Engineer: The target is a transcriptional repressor from a Phycisphaeraceae bacterium: MNPEEARALFRSRDLRCTKQREEIYVALAASKSHPTAEELFTQVRSAEPGLSLATVYNTLETLEQCGLVRKLPSVDGKGPCRFDADVSAHVHLALPDGRILDLPRELAEPFLSALGETLRQRVEALTGEVVHRLSLHLTAHAETPPKGDFCASDDDAPASS

The starting antibody Fv, with heavy (HC) and light (LC) chains each numbered sequentially, is: VH: QVQLQQSGAELARPGASVKLSCKASGYTSIYGYINWVKQRTGQGLEWIGEIALRSGRTYYNEKFKGKATLTADKSSSTAYMQLSSLTSEDSAVYFCTRDYYSDDYPDIAFAYWGQGTLVTVSA VL: QAVVTQESALTTSPGETVTLTCRSSTGADITYLDVNWVQEKPDHLFTGLIGGDYYRLPGVPARFSGSLIGDKAALTITGAQTEDEAIYFCALRYDDSFVFGGGTKLTVL

Computed backbone of the complex, before any changes:
């Protein structure tokens, strides 16, 4: 993902292109770790030393509202939200320590191919909806499902600095 | 090339409403925002809000929520601003502006300006 | 409430270099406030000059440049011309909102 590609994507969603939005999105899109806002802030701040954590939170919220970023659920509802710029079909593994990993392709493909085109068409026929994306979350360790939240914290945004 | 043609001067009574228009022409891009800016005589500039012509998405300066309502007609490339419940504080010149877009760098706000519309609210 | 501060007036001479500054009252880092510079000439003739801190718009003379210096944004005119006599506004972007500075009246004698 380069800045020109990010700008084209933002414009397709009527999102104003700003240098901070581009830098944050490009960094998130390059990340394979599905970072928290604080982890992403640390990564971007090394290249942009004046960036505030509040700006990162606000940008991620804006990008999520436009469908360019997805919040990922925490394992036990206690950890901070994690973020993923890849909204395509993936299989995620939520670990007990709060990390969310992509399954390697050879492990993910059996899950994804089990939803064959015929089965997708049957789901669409049954519901009357178009299936645009597949998201599968595997949870390791706890049987404590999220209680309607993806995240434990109600204040994902930090206090204003 | 890019031109923003604004509607003519308005004279209104207190409590009335006026609707200003801003027609954009000469654009090569279908994306972007029209901003509205207020300038009272002898004073600086106040940003009122912006509207995306493509989607109608709006953002407002908190000071102008309830005062200004932004709408757009993308088929005619025209943005509108309605000012309601007019008072003498609303007497000003109002400008529309539009962004500059490039594949090479971020959107640049306030690049192109209309000629301004004078609104006079007389008691 | 954010306030954007500019010099109220500056005087220069043709051929001189002059720098106008723009600063946020909130203490927010200027590098994240998307700086835009606008020129007002007599009779409400507004022209965009620079956006994204330092990107010059098409048709704007090369003598105009934007930069960030410490906690301030700067508009520099290298080799000022008499036609550069105008009022210059900066606008800083705070997330989804803009705030204009009070404007700097530049006199070129």
């Amino acid at each position: 993902m380069n800045p020109e590609e990010a700008r084209a994507l933002f414009r397709s969603r009527d999102l104003r292109c700003t240098k901070q939005r581009e830098e944050i999105y490009v960094a998130l899109a390059a990340s394979k770790s599905h970072p928290t806002a604080e982890e992403l802030f640390t990564q971007v701040r090394s290249a942009e030393p004046g960036l505030s954590l509040a700006t990162v939170y606000n940008t991620l919220e804006t990008l999520e509202q436009c469908g360019l970023v997805r919040k990922l659920p925490s394992v036990d509802g206690k950890g901070p939200c994690r973020f993923d710029a890849d909204v395509s079909a993936h299989v995620h593994l939520a670990l007990p320590d709060g990390r969310i990993l992509d399954l390697p392709r050879e492990l993910a493909e059996p899950f994804l191919s089990a939803l064959g085109e015929t089965l997708r068409q049957r789901v669409e026929a049954l519901t009357g909806e178009v299936v645009h994306r597949l998201s599968l979350h595997l949870t390791a360790h706890a049987e404590t499902p999220p209680k309607g939240d993806f995240c434990a914290s109600d204040d994902d945004a930090p206090a204003s600095s | 090339q890019v031109q923003l043609q604004q509607s003519g001067a308005e004279l209104a009574r207190p409590g009335a409403s006026v609707k200003l228009s801003c027609k954009a022409s000469g654009y090569t891009s279908i994306y972007g925002y029209i901003n509205w800016v207020k300038q009272r005589t002898g004073q600086g500039l106040e940003w009122i809000g912006e509207i995306a012509l493509r989607s109608g998405r709006t953002y407002y300066n908190e000071k102008f929520k309830g005062k200004a309502t932004l709408t757009a007609d993308k088929s005619s490339s025209t943005a509108y601003m309605q000012l309601s419940s007019l008072t003498s504080e609303d007497s000003a010149v109002y400008f529309c502006t539009r962004d500059y877009y490039s594949d090479d760098y971020p959107d640049i706000a306030f690049a192109y300006w209309g000629q301004g519309t004078l609104v006079t609210v007389s008691a | 409430q954010a306030v954007v501060t500019q010099e109220s007036a500056l005087t220069t001479s043709p051929g001189e270099t002059v720098t106008l500054t723009c600063r946020s009252s909130t203490g927010a880092d200027i590098t994240y406030l998307d700086v835009n510079w606008v020129q007002e000439k007599p009779d409400h003739l507004f022209t965009g000059l620079i956006g994204g801190d330092y990107y010059r718009l098409p048709g704007v003379p090369a003598r105009f440049s934007g930069s960030l210096i410490g906690d301030k944004a700067a508009l520099t005119i290298t080799g000022a011309q008499t036609e550069d006599e105008a009022i210059y506004f900066c606008a800083l972007r705070y997330d989804d909102s803009f705030v204009f500075g009070g404007g700097t009246k530049l006199t070129v004698l």

Analyst: All structures and binding outcomes here are computed predictions, not measurements.

Engineer: In what direction, if any, would HC R54→Y/S55→D move binding?

Analyst: Downward, by prediction. These CDR-H2 mutations remove a positive charge and add a negative one, but neither design docks reliably, so contacts cannot explain the drop.

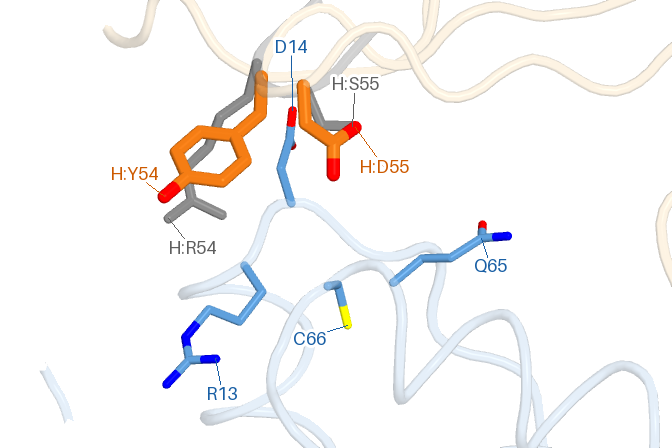
HC R54→Y/S55→D near target R13, D14, Q65 and C66, with the old binder laid onto the new pose (old side chains gray, new orange, target blue). The close-ups each come from a single predicted structure, whose polar contacts are dashed; the discussion ignores those that don't recur across predictions.

Engineer: Should I expect HC D107→Q/LC Y32→E to leave binding intact, or change it?

Analyst: Expect a change for the worse. CDR-H3 loses an acid and CDR-L1 trades a ring for one, with the placement still too uncertain to say why that matters.

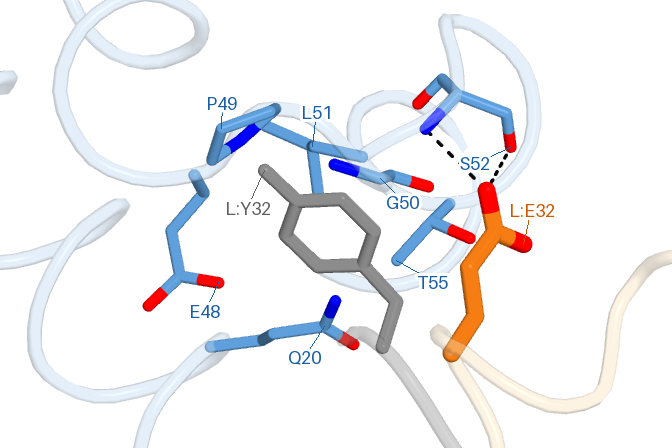
LC Y32→E near target Q20, E48 to S52 and T55.

Engineer: Explain what HC Y105→D/LC D95→E does to binding.

Analyst: It leaves predicted binding about the same. An added acid in CDR-H3 and a longer one in CDR-L3 yield no dependable pose.

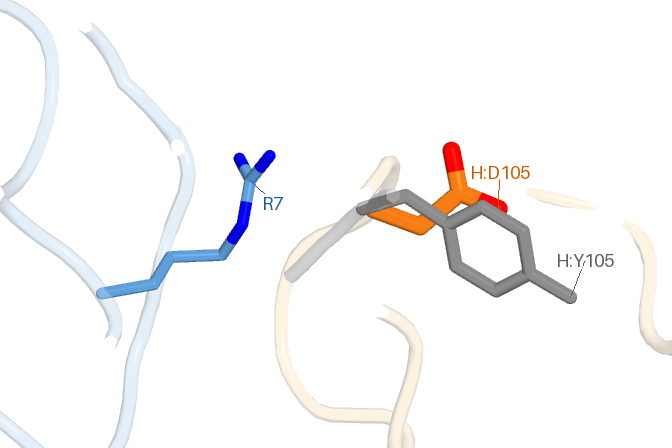
HC Y105→D near target R7.

Engineer: Does HC D103→N help or hurt?

Analyst: Neither, as modelled. It neutralizes a CDR-H3 charge while the docking remains unresolved, so the starting design stays the current lead.

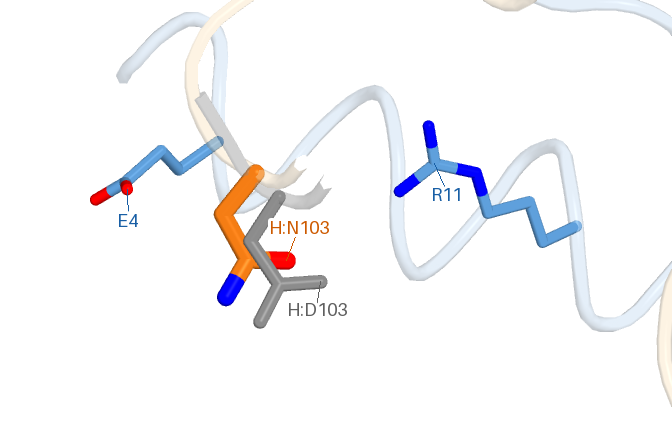
HC D103→N near target E4 and R11.

Engineer: Which way would HC Y33→F/Y101→L move binding?

Analyst: Upward in the prediction, making this variant the current lead. A credible pose appears, with F33 in CDR-H1 against target D14 and R16, and L101 in CDR-H3 grazing target R11. Losing a hydroxyl may help the ring settle against that target loop, though neither mutation can be credited alone.

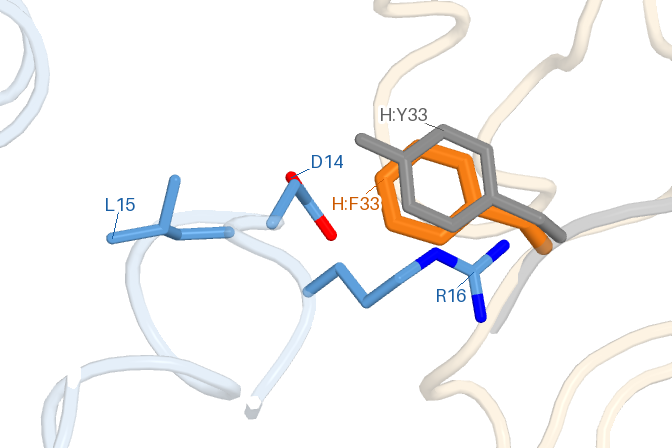
HC Y33→F beside target D14, L15 and R16.

Engineer: Would LC D53→Q leave binding intact?

Analyst: Essentially intact, as computed. In CDR-L2, D53 only brushes target K19 and glutamine makes no lasting contact, so there seems little to lose. The lead keeps aspartate.

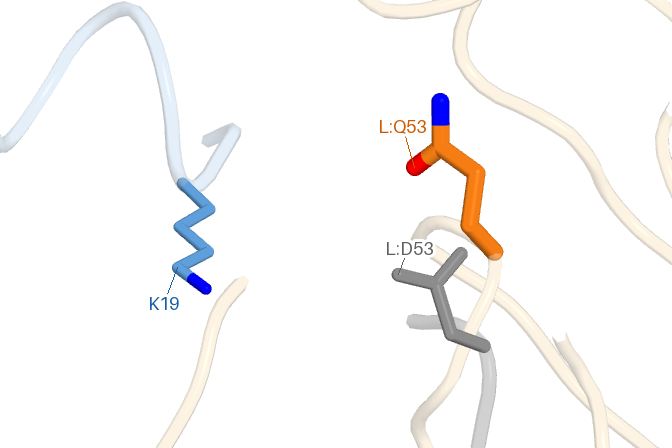
LC D53→Q near target K19.

Engineer: What does HC R54→N/D107→K do?

Analyst: It severely impairs predicted binding, and the pose becomes unreliable. In the lead, R54 forms a salt bridge with target D14 and a hydrogen bond to the target S12 backbone. D107 pairs with target R11 and hydrogen-bonds to the target C17 backbone. Asparagine removes one charge pairing and lysine would turn the other repulsive, so either could be responsible.

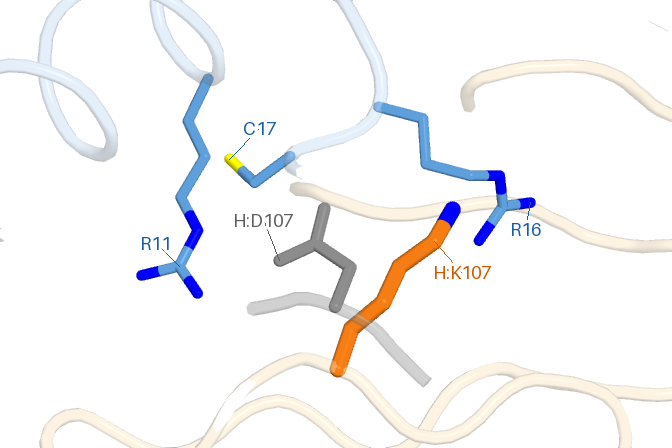
HC D107→K near target R11, R16 and C17, with the variant laid onto the earlier design's pose.

Engineer: Does LC Y32→G/D95→Q help or hurt?

Analyst: It is predicted to help, and becomes the current lead. Y32 lies against target Q20, G50 and L51 and hydrogen-bonds to target E48, whereas glycine merely skims Q20. Q95 keeps the aspartate's contact with target N58 but loses its hydrogen bond. These losses don't explain the gain, though glycine might let CDR-L1 sit more comfortably.

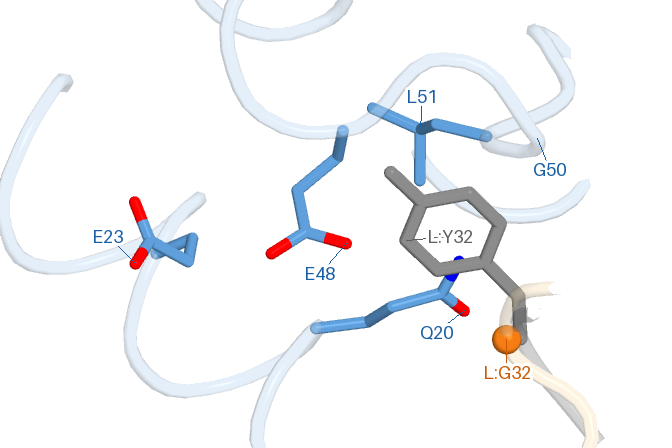
LC Y32→G near target Q20, E23, E48, G50 and L51.

Engineer: In what direction would HC P106→L move binding?

Analyst: Downward, in the model, so proline stays. In CDR-H3, P106 rests on target T18 and K19. Leucine also reaches target C17, but HC D103 loses its backbone hydrogen bond to target R7. The added contact may come at the cost of shifting the loop.

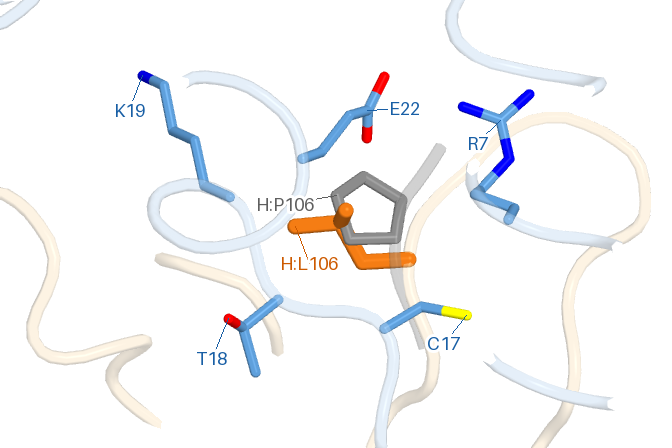
HC P106→L among target R7, C17, T18, K19 and E22.

Engineer: Should I expect LC Y94→F to change binding?

Analyst: Expect it to stay about level. Neither ring holds a contact with the target from this CDR-L3 position, so the hydroxyl appears unimportant. The lead is unchanged.

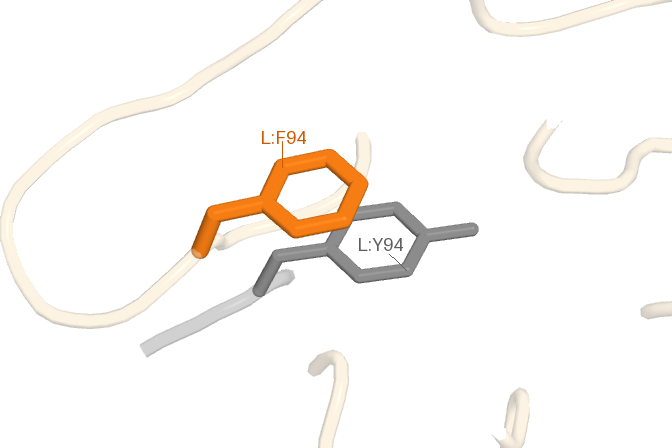
LC Y94→F, with no target residue close enough to draw.

Engineer: Explain what HC D99→N/D103→N does.

Analyst: It sharply weakens predicted binding, leaving no trustworthy pose. In the lead's CDR-H3, D99 forms a salt bridge with target R16, while D103 bonds to target R7 through backbone. Losing the salt bridge is the likelier cause. However, D103→N was neutral only in a design that never docked reliably, so it isn't cleared.

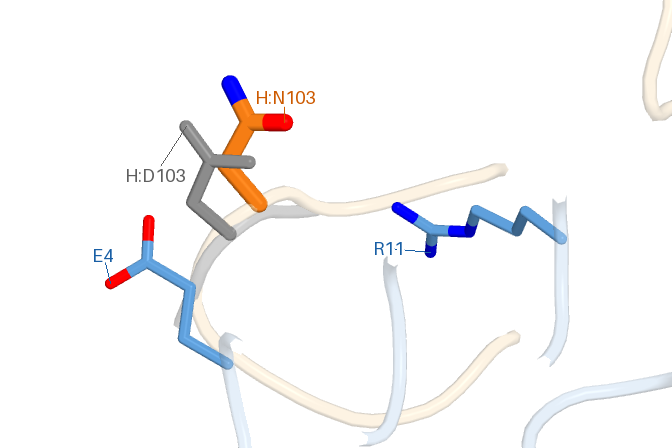
HC D103→N near target E4 and R11.

Engineer: Does LC R93→T help or hurt?

Analyst: It helps predicted binding, giving a new lead. In CDR-L3, R93 hydrogen-bonds to target T18 but puts its positive charge near target R21. Threonine only lightly meets target R16 and T18, and probably relieves that repulsion. LC T31 leaves target G50, and both it and LC D34 gain hydrogen bonds with target K19.

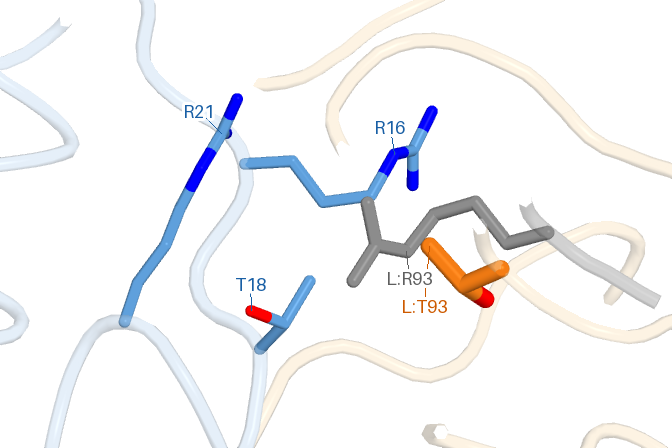
LC R93→T near target R16, T18 and R21.

Engineer: Which way would HC F33→I move binding?

Analyst: Neither way appreciably, by prediction. Isoleucine keeps the ring's contact with target R16 but loses target D14, while HC R57 moves its hydrogen bond from the target R13 backbone to that of D14. The site seems to tolerate either hydrophobic shape, and F33 stays.

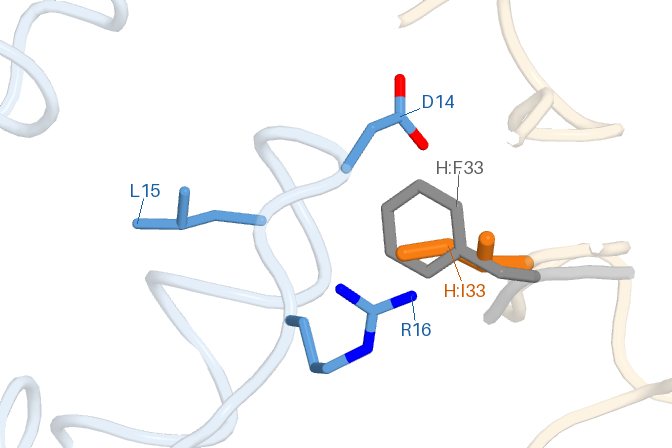
HC F33→I beside target D14, L15 and R16.

Engineer: Should I expect HC P106→L to change binding in the current lead?

Analyst: Yes, for the better in this prediction, and it is carried forward. Proline here touches only target T18, while leucine spans target C17, T18, K19 and E22. Backbone hydrogen bonds appear from HC Y105 to target R11 and from LC G32 to target E48, although G32 loses one to target Q20. Only LC R93→T separates this from the earlier attempt, so it plausibly repositions the loops to accommodate leucine.

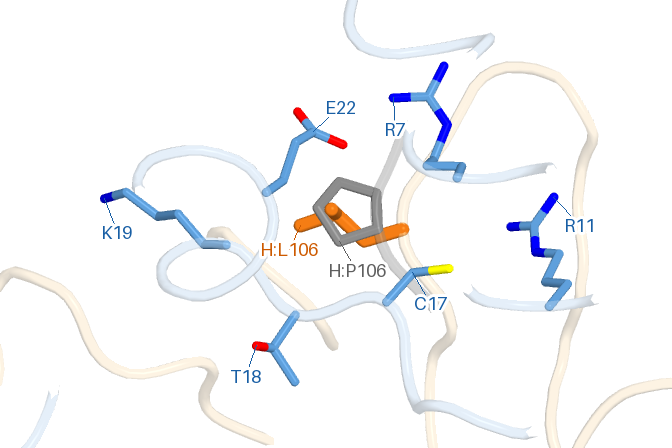
HC P106→L among target R7, R11, C17, T18, K19 and E22.

Engineer: What does HC L106→I/LC D34→N do?

Analyst: It greatly impairs modelled binding. Isoleucine holds none of leucine's contacts, and HC Y105 loses its backbone bonds to target R7 and R11. In CDR-L1, N34 still touches target T18 but drops the hydrogen bond to the target K19 backbone. Branching close to the main chain may distort CDR-H3, but the lost acid could also be to blame.

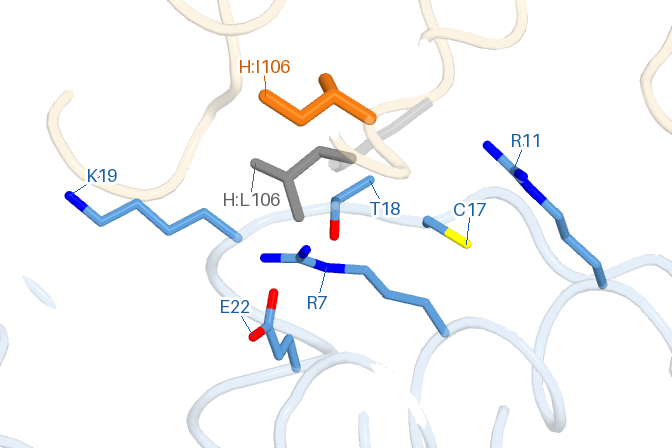
HC L106→I near target R7, R11, C17, T18, K19 and E22.

Engineer: Does HC E50→F/S55→T help or hurt?

Analyst: Neither, as predicted, so the lead stands. In CDR-H2, F50 replaces a salt bridge to target R16 with a glancing contact. T55 keeps serine's hydrogen bond to target D14 and fits more closely against it. That may offset the loss, or the bridge may be dispensable.

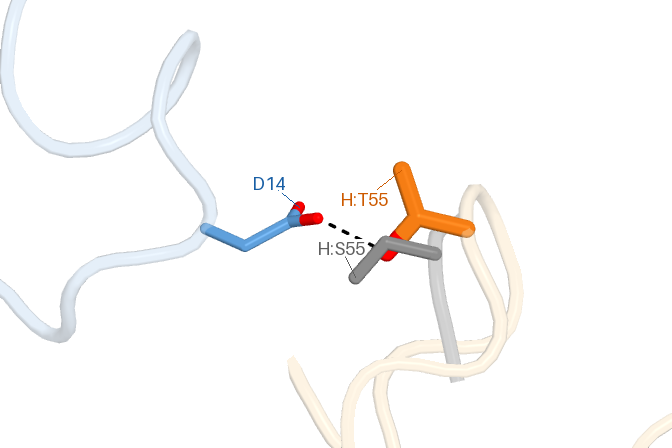
HC S55→T beside target D14.

Engineer: Which design is best overall?

Analyst: The one carrying HC Y33→F/Y101→L/P106→L and LC Y32→G/R93→T/D95→Q. Its predicted binding is far better than the start's, with moderate confidence in the interface.

Its sequence is: VH: QVQLQQSGAELARPGASVKLSCKASGYTSIYGFINWVKQRTGQGLEWIGEIALRSGRTYYNEKFKGKATLTADKSSSTAYMQLSSLTSEDSAVYFCTRDYLSDDYLDIAFAYWGQGTLVTVSA VL: QAVVTQESALTTSPGETVTLTCRSSTGADITGLDVNWVQEKPDHLFTGLIGGDYYRLPGVPARFSGSLIGDKAALTITGAQTEDEAIYFCALTYQDSFVFGGGTKLTVL

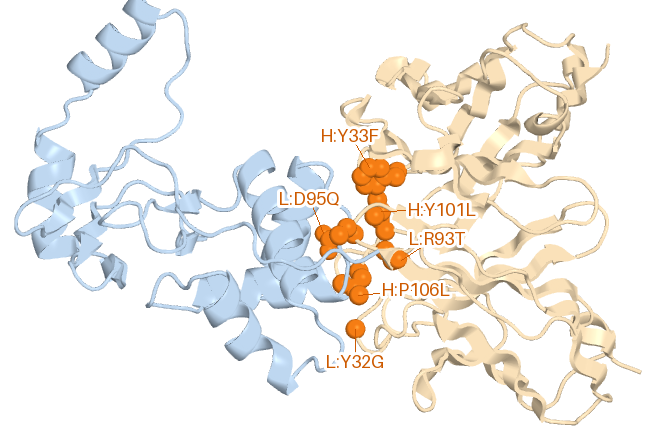
The whole final complex, with the target pale blue, the binder pale orange and side chains that differ from the start as orange spheres.

Engineer: What does this target want from a binder?

Analyst: The predictions favor acids facing its basic residues: HC D107 at target R11, HC D99 at target R16 and LC D96 at target R21. Target D14 is the exception, met by a positive HC R54 and a hydroxyl at HC 55. LC D34 bonds to the target K19 backbone.

They also favor a hydrophobic HC 33 against target R16, and leucine at HC 106 across target C17 to K19 and E22, provided LC 93 is threonine. Glycine at LC 32 and glutamine at LC 95 are favored as a pair.

They argue against a positive LC 93 near target R21. Paired mutations also warn against isoleucine at HC 106 and against removing the charges at HC 54, 99, 103 and 107 or LC 34, though their individual shares remain uncertain.